# Design review: a minibinder against dihydroneopterin aldolase

The target is dihydroneopterin aldolase from Burkholderiales.

Target sequence: MLPAFRFQPPATPADKGTRSSQVLGLQRPAKPDLLLIRKLALPARIGVYDWEQEAPQPIVLDLCFEPPASPASVTDRLEDTVDYAQVVARLREIALAEPKQLVEAMAHRMAEVLMEEFDARWVSLELVKTAPIPGSEVGIRIERQR

Starting binder: MSPEERERAYQRIKRRFDRFYERYTREHPGADYYDVLLAMYKRLESPLDAALLDEGAIRAWQEFRAAAQQ

In silico complex, binder last:
């Protein structure tokens, strides 16, 4: 009898009528996992005006990148993943030791380091600083791939 | 870490930086604030301490900007 094969039901509509966030994405070749670092505020030596570089001004970084393939999701070991503390330390060093006038130049350099020193295959980076015009911010968002 | 614990850690790093600044500038006449910051970061052993020093440098800049707008 037909109703019998639905004897256990219903669970129902949970399958069909309910949005499931785990299936909303695109169905295609798997996207790489991305490492995120967000809301990273660093002191930086940046700006076109001499007075801007007299004291370290804050920049805010939001970035994500594709790390090199690793077994970290299976092994649960720190040595099997990119050490984000080392990434932050290196970005801090760039911000303070390699002064730039333009946000474009600093963001480019930071992405370059992620790709060259941390083997990132893809990088998305947003760098924002306080503008010279009071009450505003300026920034750049870049994407790089190797 | 609670807000109170983080504030205490911040104050410890700030005192360390203030003492280091005095010694470093005495030993290196002509060093600027960036020289001291870079030297201090090289001495810190933990990511938390480095992040607290980031916060200190940013707070100092905020005070600088507020004073310049007087």
């Amino acid at each position: 009898m037909l109703p019998a094969f639905r004897f256990q039901p219903p669970a129902t509509p949970a399958d069909k009528g309910t949005r499931s966030s785990q299936v909303l994405g695109l169905q295609r070749p798997a996207k790489p996992d991305l490492l995120l670092i967000r809301k990273l505020a660093l002191p930086a030596r940046i700006g076109v005006y001499d007075w801007e570089q007299e004291a370290p001004q804050p920049i805010v970084l939001d970035l994500c990148f594709e790390p090199p393939a690793s077994p970290a999701s299976v092994t649960d070991r720190l040595e099997d993943t990119v050490d984000y503390a080392q990434v932050v330390a290196r970005l801090r060093e760039i911000a303070l030791a390699e002064p730039k006038q333009l946000v474009e130049a600093m963001a480019h350099r930071m992405a370059e380091v992620l790709m060259e020193e941390f083997d990132a295959r893809w990088v998305s980076l947003e760098l924002v600083k306080t503008a010279p015009i009071p009450g505003s911010e300026v920034g750049i968002r870049i994407e790089r791939q190797r | 870490m609670s807000p109170e614990e983080r504030e205490r850690a911040y104050q410890r790093i700030k005192r360390r930086f203030d003492r280091f600044y005095e010694r470093y500038t005495r030993e290196h006449p002509g060093a600027d604030y960036y020289d001291v910051l870079l030297a201090m970061y090289k001495r810190l052993e933990s990511p938390l301490d480095a992040a607290l020093l980031d916060e200190g440098a940013i707070r100092a800049w905020q005070e600088f900007r507020a004073a310049a707008q007087q």

Nothing here is measured in a lab: the structures are predicted, and each effect is judged by a model's score for the interface.

## The target's E54 to P56 stretch and L96 patch

Round 1 makes the swaps A60->F + F64->R in the binder, and the design ranks higher than the start. Neither original residue holds a lasting contact with the target. On binder helix 3, F60 now rests against target A55, and R64 forms a salt bridge with target E54. Either the added nonpolar contact or the charge pair could explain the gain. Both swaps enter the baseline, the best design so far.

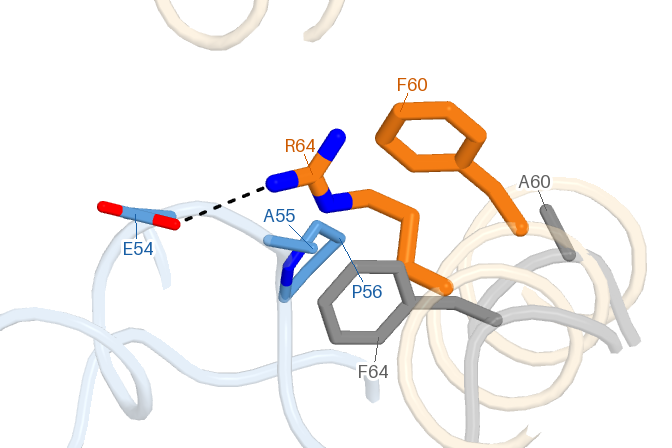
Binder swaps A60->F + F64->R near target E54, A55 and P56, with old side chains gray, new ones orange and target residues blue. Dashes in these pictures mark polar contacts in a single prediction; a bond that most other predictions lack is treated as absent in the text.

Round 2 tries Y34->M + F60->N and ranks about level, so the baseline stands. On binder helix 2, M34 keeps the tyrosine's contacts with target R45 and P56, but gives up A55, L96 and the hydrogen bonds to the backbone of Q53 and A55. Binder N60 only grazes target A55. The lost interactions seem dispensable, though binder R64 may compensate by reaching A55.

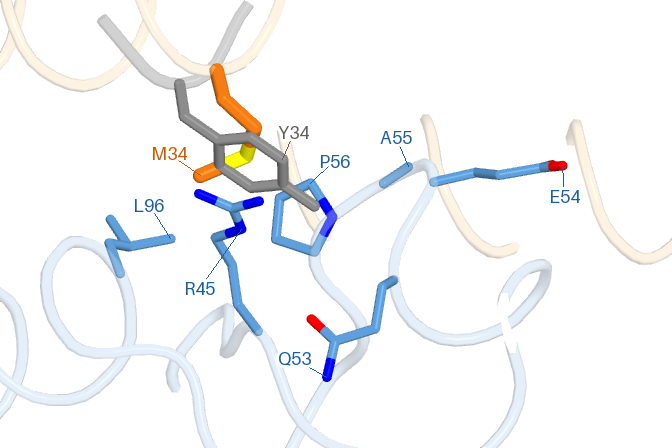
Binder Y34->M beside target R45, Q53, A55, P56 and L96.

With L38->N + A50->I, round 3 is inferior by the score. Binder L38 lies against target L96 and A97, which the shorter, polar asparagine hardly reaches. Binder position 50 only brushes target R92 with either side chain, so lost hydrophobic packing at 38 is the likelier cause.

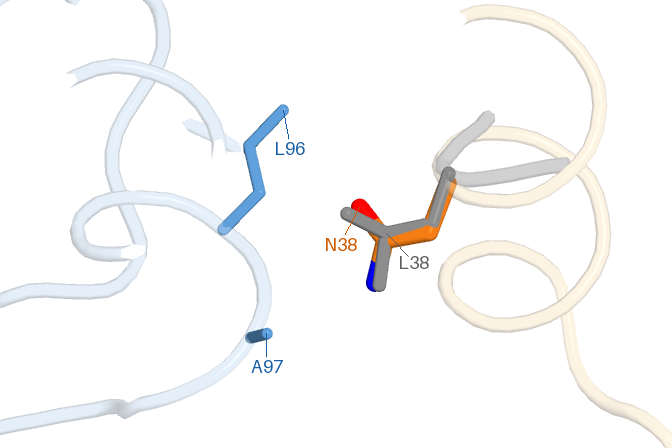
Binder L38->N opposite target L96 and A97.

Round 4 combines R23->E + Y34->F + A57->L, which is expected to enhance affinity. Binder F34 stays against target R45, A55 and P56, losing L96 and the backbone hydrogen bonds. Binder L57 keeps target P43 but leaves P56, while position 23 on helix 1 makes no lasting contact either way. Leucine may cover P43 more fully, but the contacts offer no clear explanation. All three swaps join the baseline.

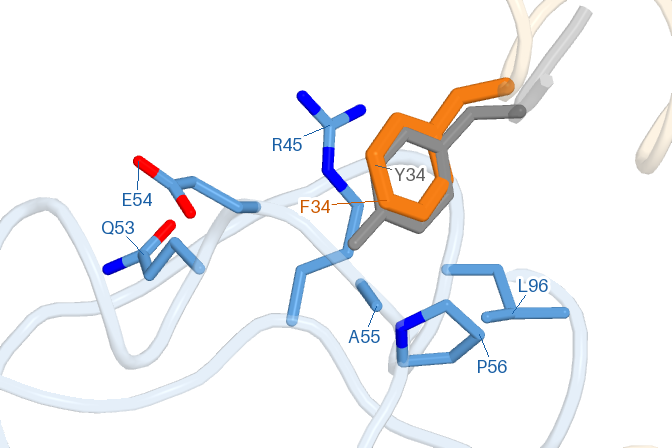
Binder Y34->F among target R45, Q53, A55, P56 and L96.

In round 5, Y33->V + F34->M + R65->Q ranks lower. Binder Y33 leans on target P56, a contact valine does not keep. Binder M34 trades target A55 for L96, and Q65 loses the arginine's faint touch on target T130 and G135. Aromatic rings pack well on proline, and methionine at 34 is tolerated in round 2, so suspicion falls mainly on losing Y33.

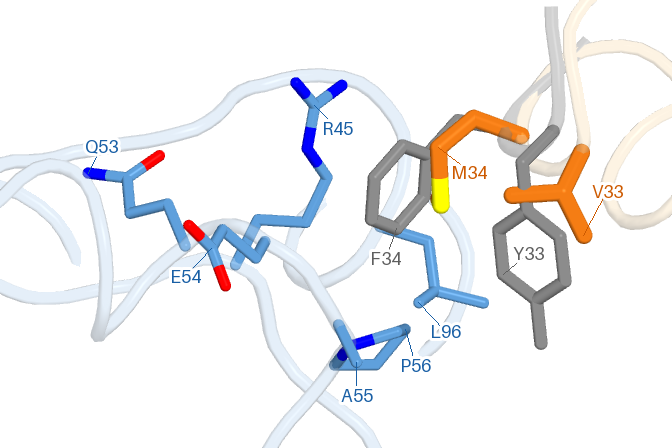
Binder Y33->V + F34->M near target R45, A55, P56 and L96.

## Around target P43, P56 and P58

Round 6 introduces W61->R + R65->A and is expected to reduce affinity. Binder W61 spreads over target Q57, P58 and T130. Arginine instead runs along target W51, E52 and A55 to Q57, hydrogen bonding to the backbone of E52 and A55, while binder A65 meets target W51. The binder shifts, and its Y33 and L37 lose their packing. The new polar bonds apparently cannot replace a broad ring and the original seating.

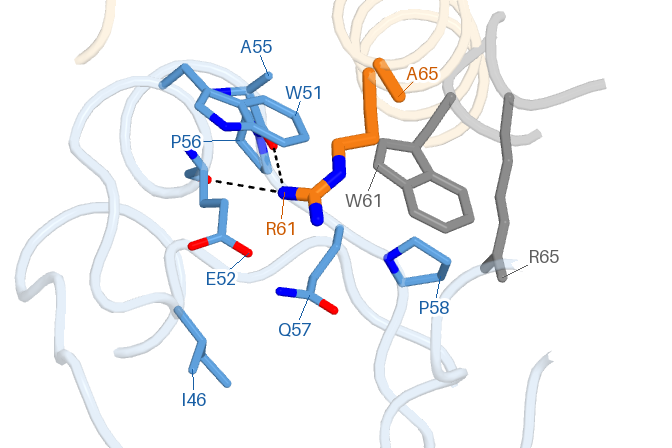
Binder W61->R + R65->A with target W51, E52 and A55 to P58.

L38->H + I58->L, in round 7, ranks far lower. Binder H38 retains target L96 and A97 and adds a hydrogen bond to the L96 backbone, though binder L37 loses that residue. Binder L58 keeps target A41 and P58 and exchanges L42 for P43. These modest changes do not explain so large a drop; burying a polar histidine is one possible cost.

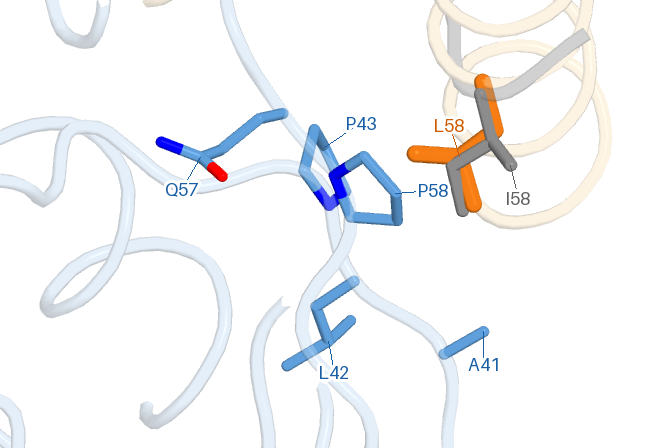
Binder I58->L against target A41, L42, P43 and P58.

Round 8 tests Y33->R + L37->F + R65->V, and the result is far inferior by the score. Binder R33 gives up target P56 for a hydrogen bond to the backbone of target E54. Binder position 37 moves from target L96 to P56, V65 has no stable partner, and binder W61 loses target T130. As in round 5, removing the ring at 33 accompanies a loss, although extra bulk at 37 could also contribute.

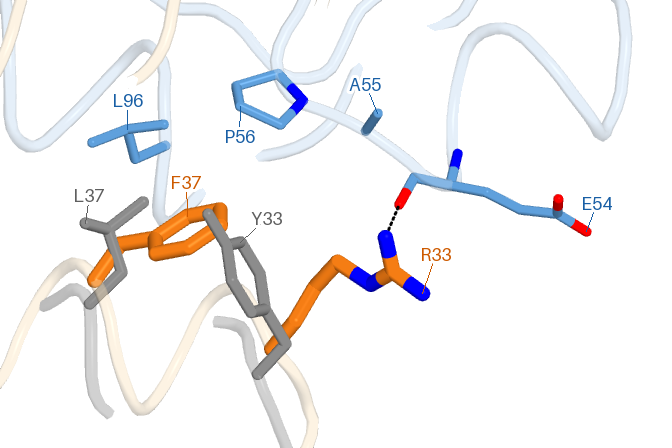
Binder Y33->R + L37->F near target E54, A55, P56 and L96.

Round 9, D32->N + L57->A, ranks lower. Binder position 32 sits in a loop and engages the target in neither form. Binder A57 touches target P43 and P56, while its neighbor I58 slips from target L42 to P43. This suggests that leucine at 57 helps in this baseline, perhaps through how it seats I58.

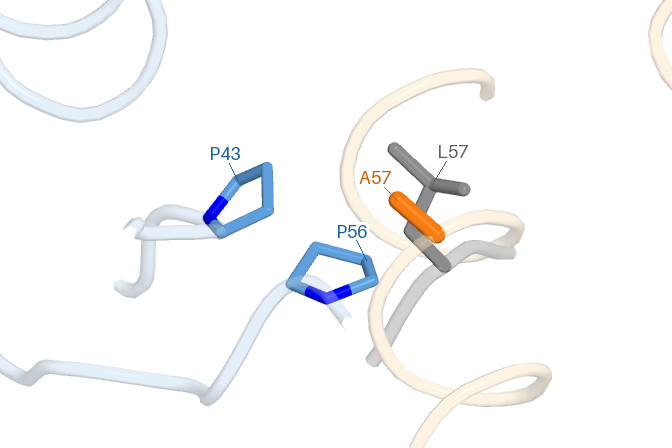
Binder L57->A beside target P43 and P56.

The swaps of round 10, L37->R + K42->Q + I58->M, are expected to reduce affinity sharply. Binder R37 loses the leucine's hold on target L96, and binder Q42 merely skims target E93. Binder M58 reaches target A41 to P43 but releases P58, and binder Y33 comes off target P56. Poorer nonpolar packing on both helices is a plausible cause.

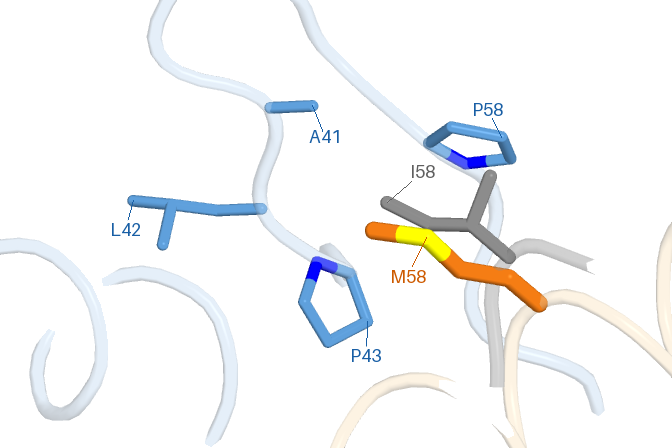
Binder I58->M with target A41, L42, P43 and P58.

## Target R92, R45 and their surroundings

Round 11 makes D54->M + W61->I + R65->S and ranks far lower. The model cannot place this binder reliably, so its contacts are unknown. In the baseline, binder D54 touches target P43 and forms a salt bridge with target R92. Methionine cannot supply that charge, and isoleucine offers much less surface than binder W61, so two anchors may be lost together.

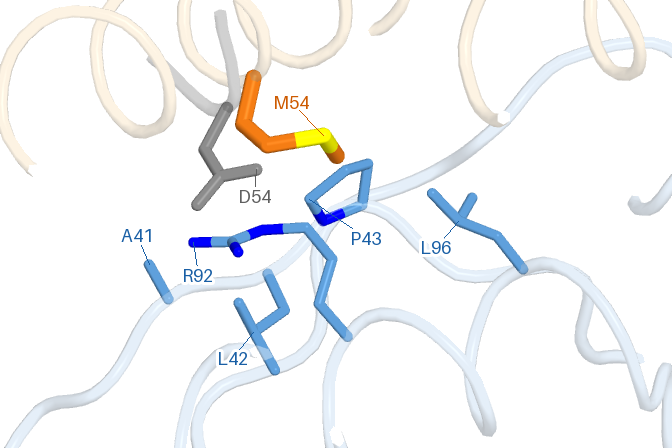
Binder D54->M, laid onto the baseline's pose, near target P43, R92 and L96.

In round 12, F34->L + A50->T + D54->S proves far inferior by the score. Again no trustworthy placement emerges. The swaps remove the binder's ring beside target R45, A55 and P56, alter a marginal contact with target R92, and delete the acid that pairs with it. Losing binder D54 is common to this round and the previous one, which implicates the salt bridge without isolating it.

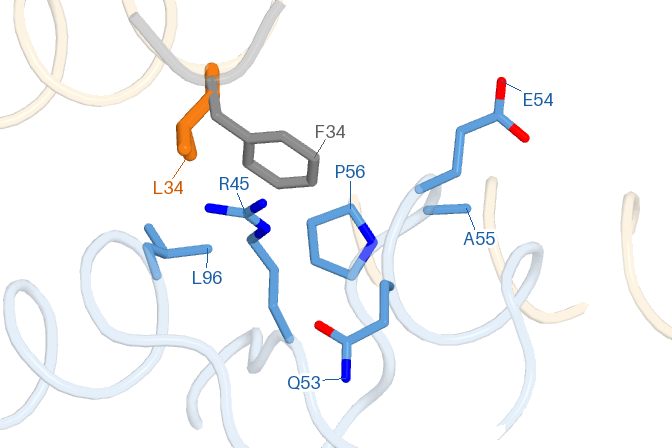
Binder F34->L with target R45, A55, P56 and L96.

Round 13 brings F34->V + L57->A + I58->F and is superior by the score. Binder F58 spans target A41, L42, P43 and P58, where isoleucine misses P43. Binder V34 keeps target R45 and P56 and trades A55 for L96, which binder L37 releases. Binder A57 still touches target P43. Since L57->A accompanies a loss in round 9, its effect may depend on context, with a larger ring at 58 perhaps suiting a small neighbor. All three swaps pass into the baseline.

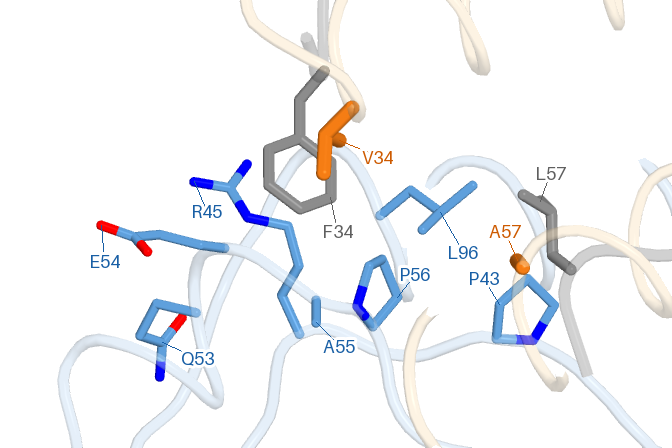
Binder F34->V + L57->A near target P43, R45, P56 and L96.

## The edge at target W51

A51->M + R64->H + R65->V leaves the ranking essentially unchanged in round 14, and the baseline is kept. Binder H64 replaces the salt bridge to target E54 with packing there and a hydrogen bond to the backbone of target W51. Binder V65 largely withdraws from W51, and binder position 51 still only grazes target R92. This edge seems tolerant, though new contacts from binder W61 to target E52 and A131 may offset the losses.

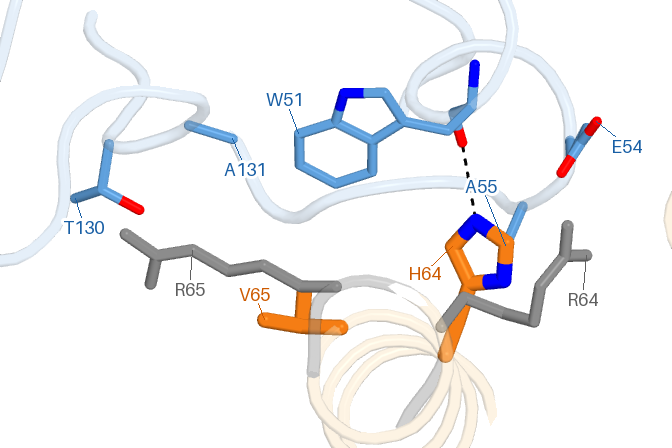
Binder R64->H + R65->V beside target W51, E54, A55, T130 and A131.

## The target's strands and its R92 to A97 helix

Round 15 applies A50->Y + D54->E + F58->Y and ranks far lower. Binder E54 preserves the salt bridge to target R92, and binder Y50 adds packing there. Binder Y58, however, leaves target A41 and L42 and picks up Q57, while binder A57 loses target P43. The added hydroxyl at 58 may suit this nonpolar patch poorly, or the longer acid may displace the helix.

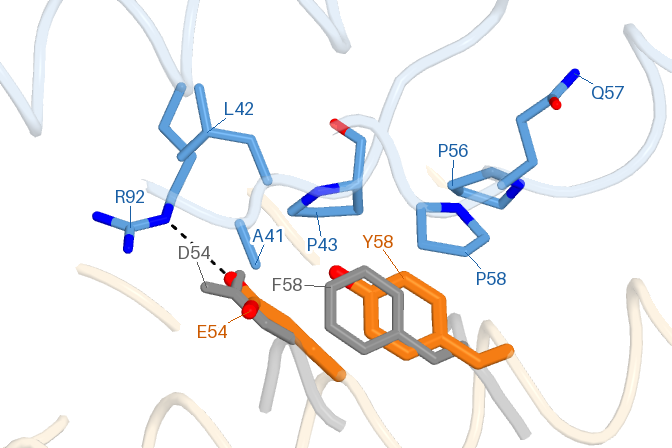
Binder D54->E + F58->Y with target A41 to P43, Q57, P58 and R92.

For L38->E + Y41->W + F58->Q, round 16 predicts greatly reduced affinity. Binder E38 gains a salt bridge with target R92 but drops E93 and A97, and binder W41 exchanges target L96 for A89. Binder Q58 retains only target P58. Even with another salt bridge, from binder D32 to target R45, charge pairing apparently cannot repay the lost hydrophobic cover.

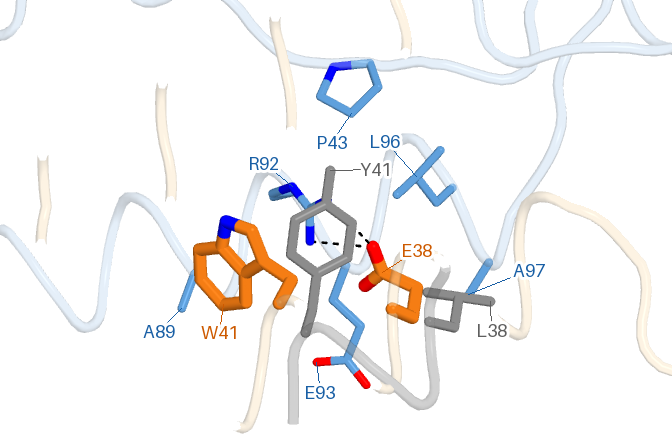
Binder L38->E + Y41->W facing target A89, R92, E93, L96 and A97.

Round 17 pairs L38->F + A51->V and ranks far below the baseline. Binder F38 keeps target E93 and A97 but loses L96, which binder L37 picks up. Binder V51 gives up only a faint contact with target R92. The rigid ring probably fits this helix less well than leucine, although the contacts alone hardly account for the size of the fall.

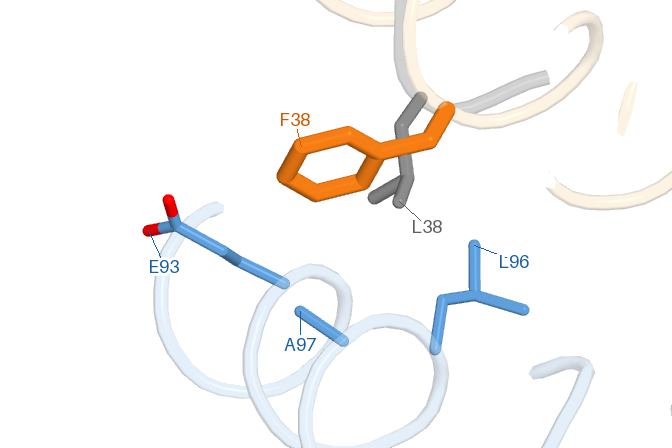
Binder L38->F opposite target E93, L96 and A97.

## The interface as a whole

The best design comes from round 13 and ranks far higher than the start, with a confidently predicted interface. Its net swaps are R23->E + Y34->V + I58->F + A60->F + F64->R.

Final binder: MSPEERERAYQRIKRRFDRFYEEYTREHPGADYVDVLLAMYKRLESPLDAALLDEGAFRFWQERRAAAQQ

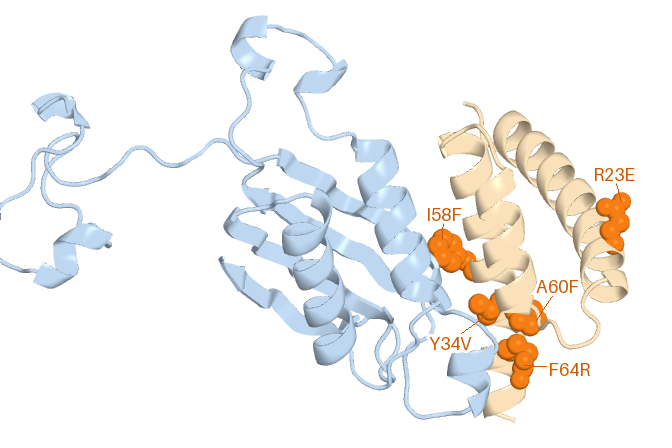
The final complex, with the target pale blue, the binder pale orange and side chains that differ from the start as orange spheres.

The predictions favor a mostly hydrophobic face on binder helices 2 and 3, though swaps always come in groups and each preference is an inference. On helix 2, they favor an aromatic ring at 33 against target P56, and leucine at 38 against target L96 and A97. Binder Y41 lies beside it on target R92 and L96. Binder position 34 can be as small as valine and needs no hydrogen bond.

On helix 3, they favor aspartate at 54 paired with target R92, phenylalanine at 58 across target A41 to P43 and P58, and tryptophan at 61 over target A55 to P58. Alanine at binder 57 suffices next to F58. Binder F60 and R64 extend the interface toward target A55 and E54, but both appear replaceable.

The swaps to avoid, by these predictions, put polar or aromatic residues at binder 38, add polarity at 58, replace L37 with arginine or phenylalanine, or remove the acid at 54 or the rings at 33 and 61. An extra hydrogen bond or salt bridge is not expected to make up for disturbing this central packing.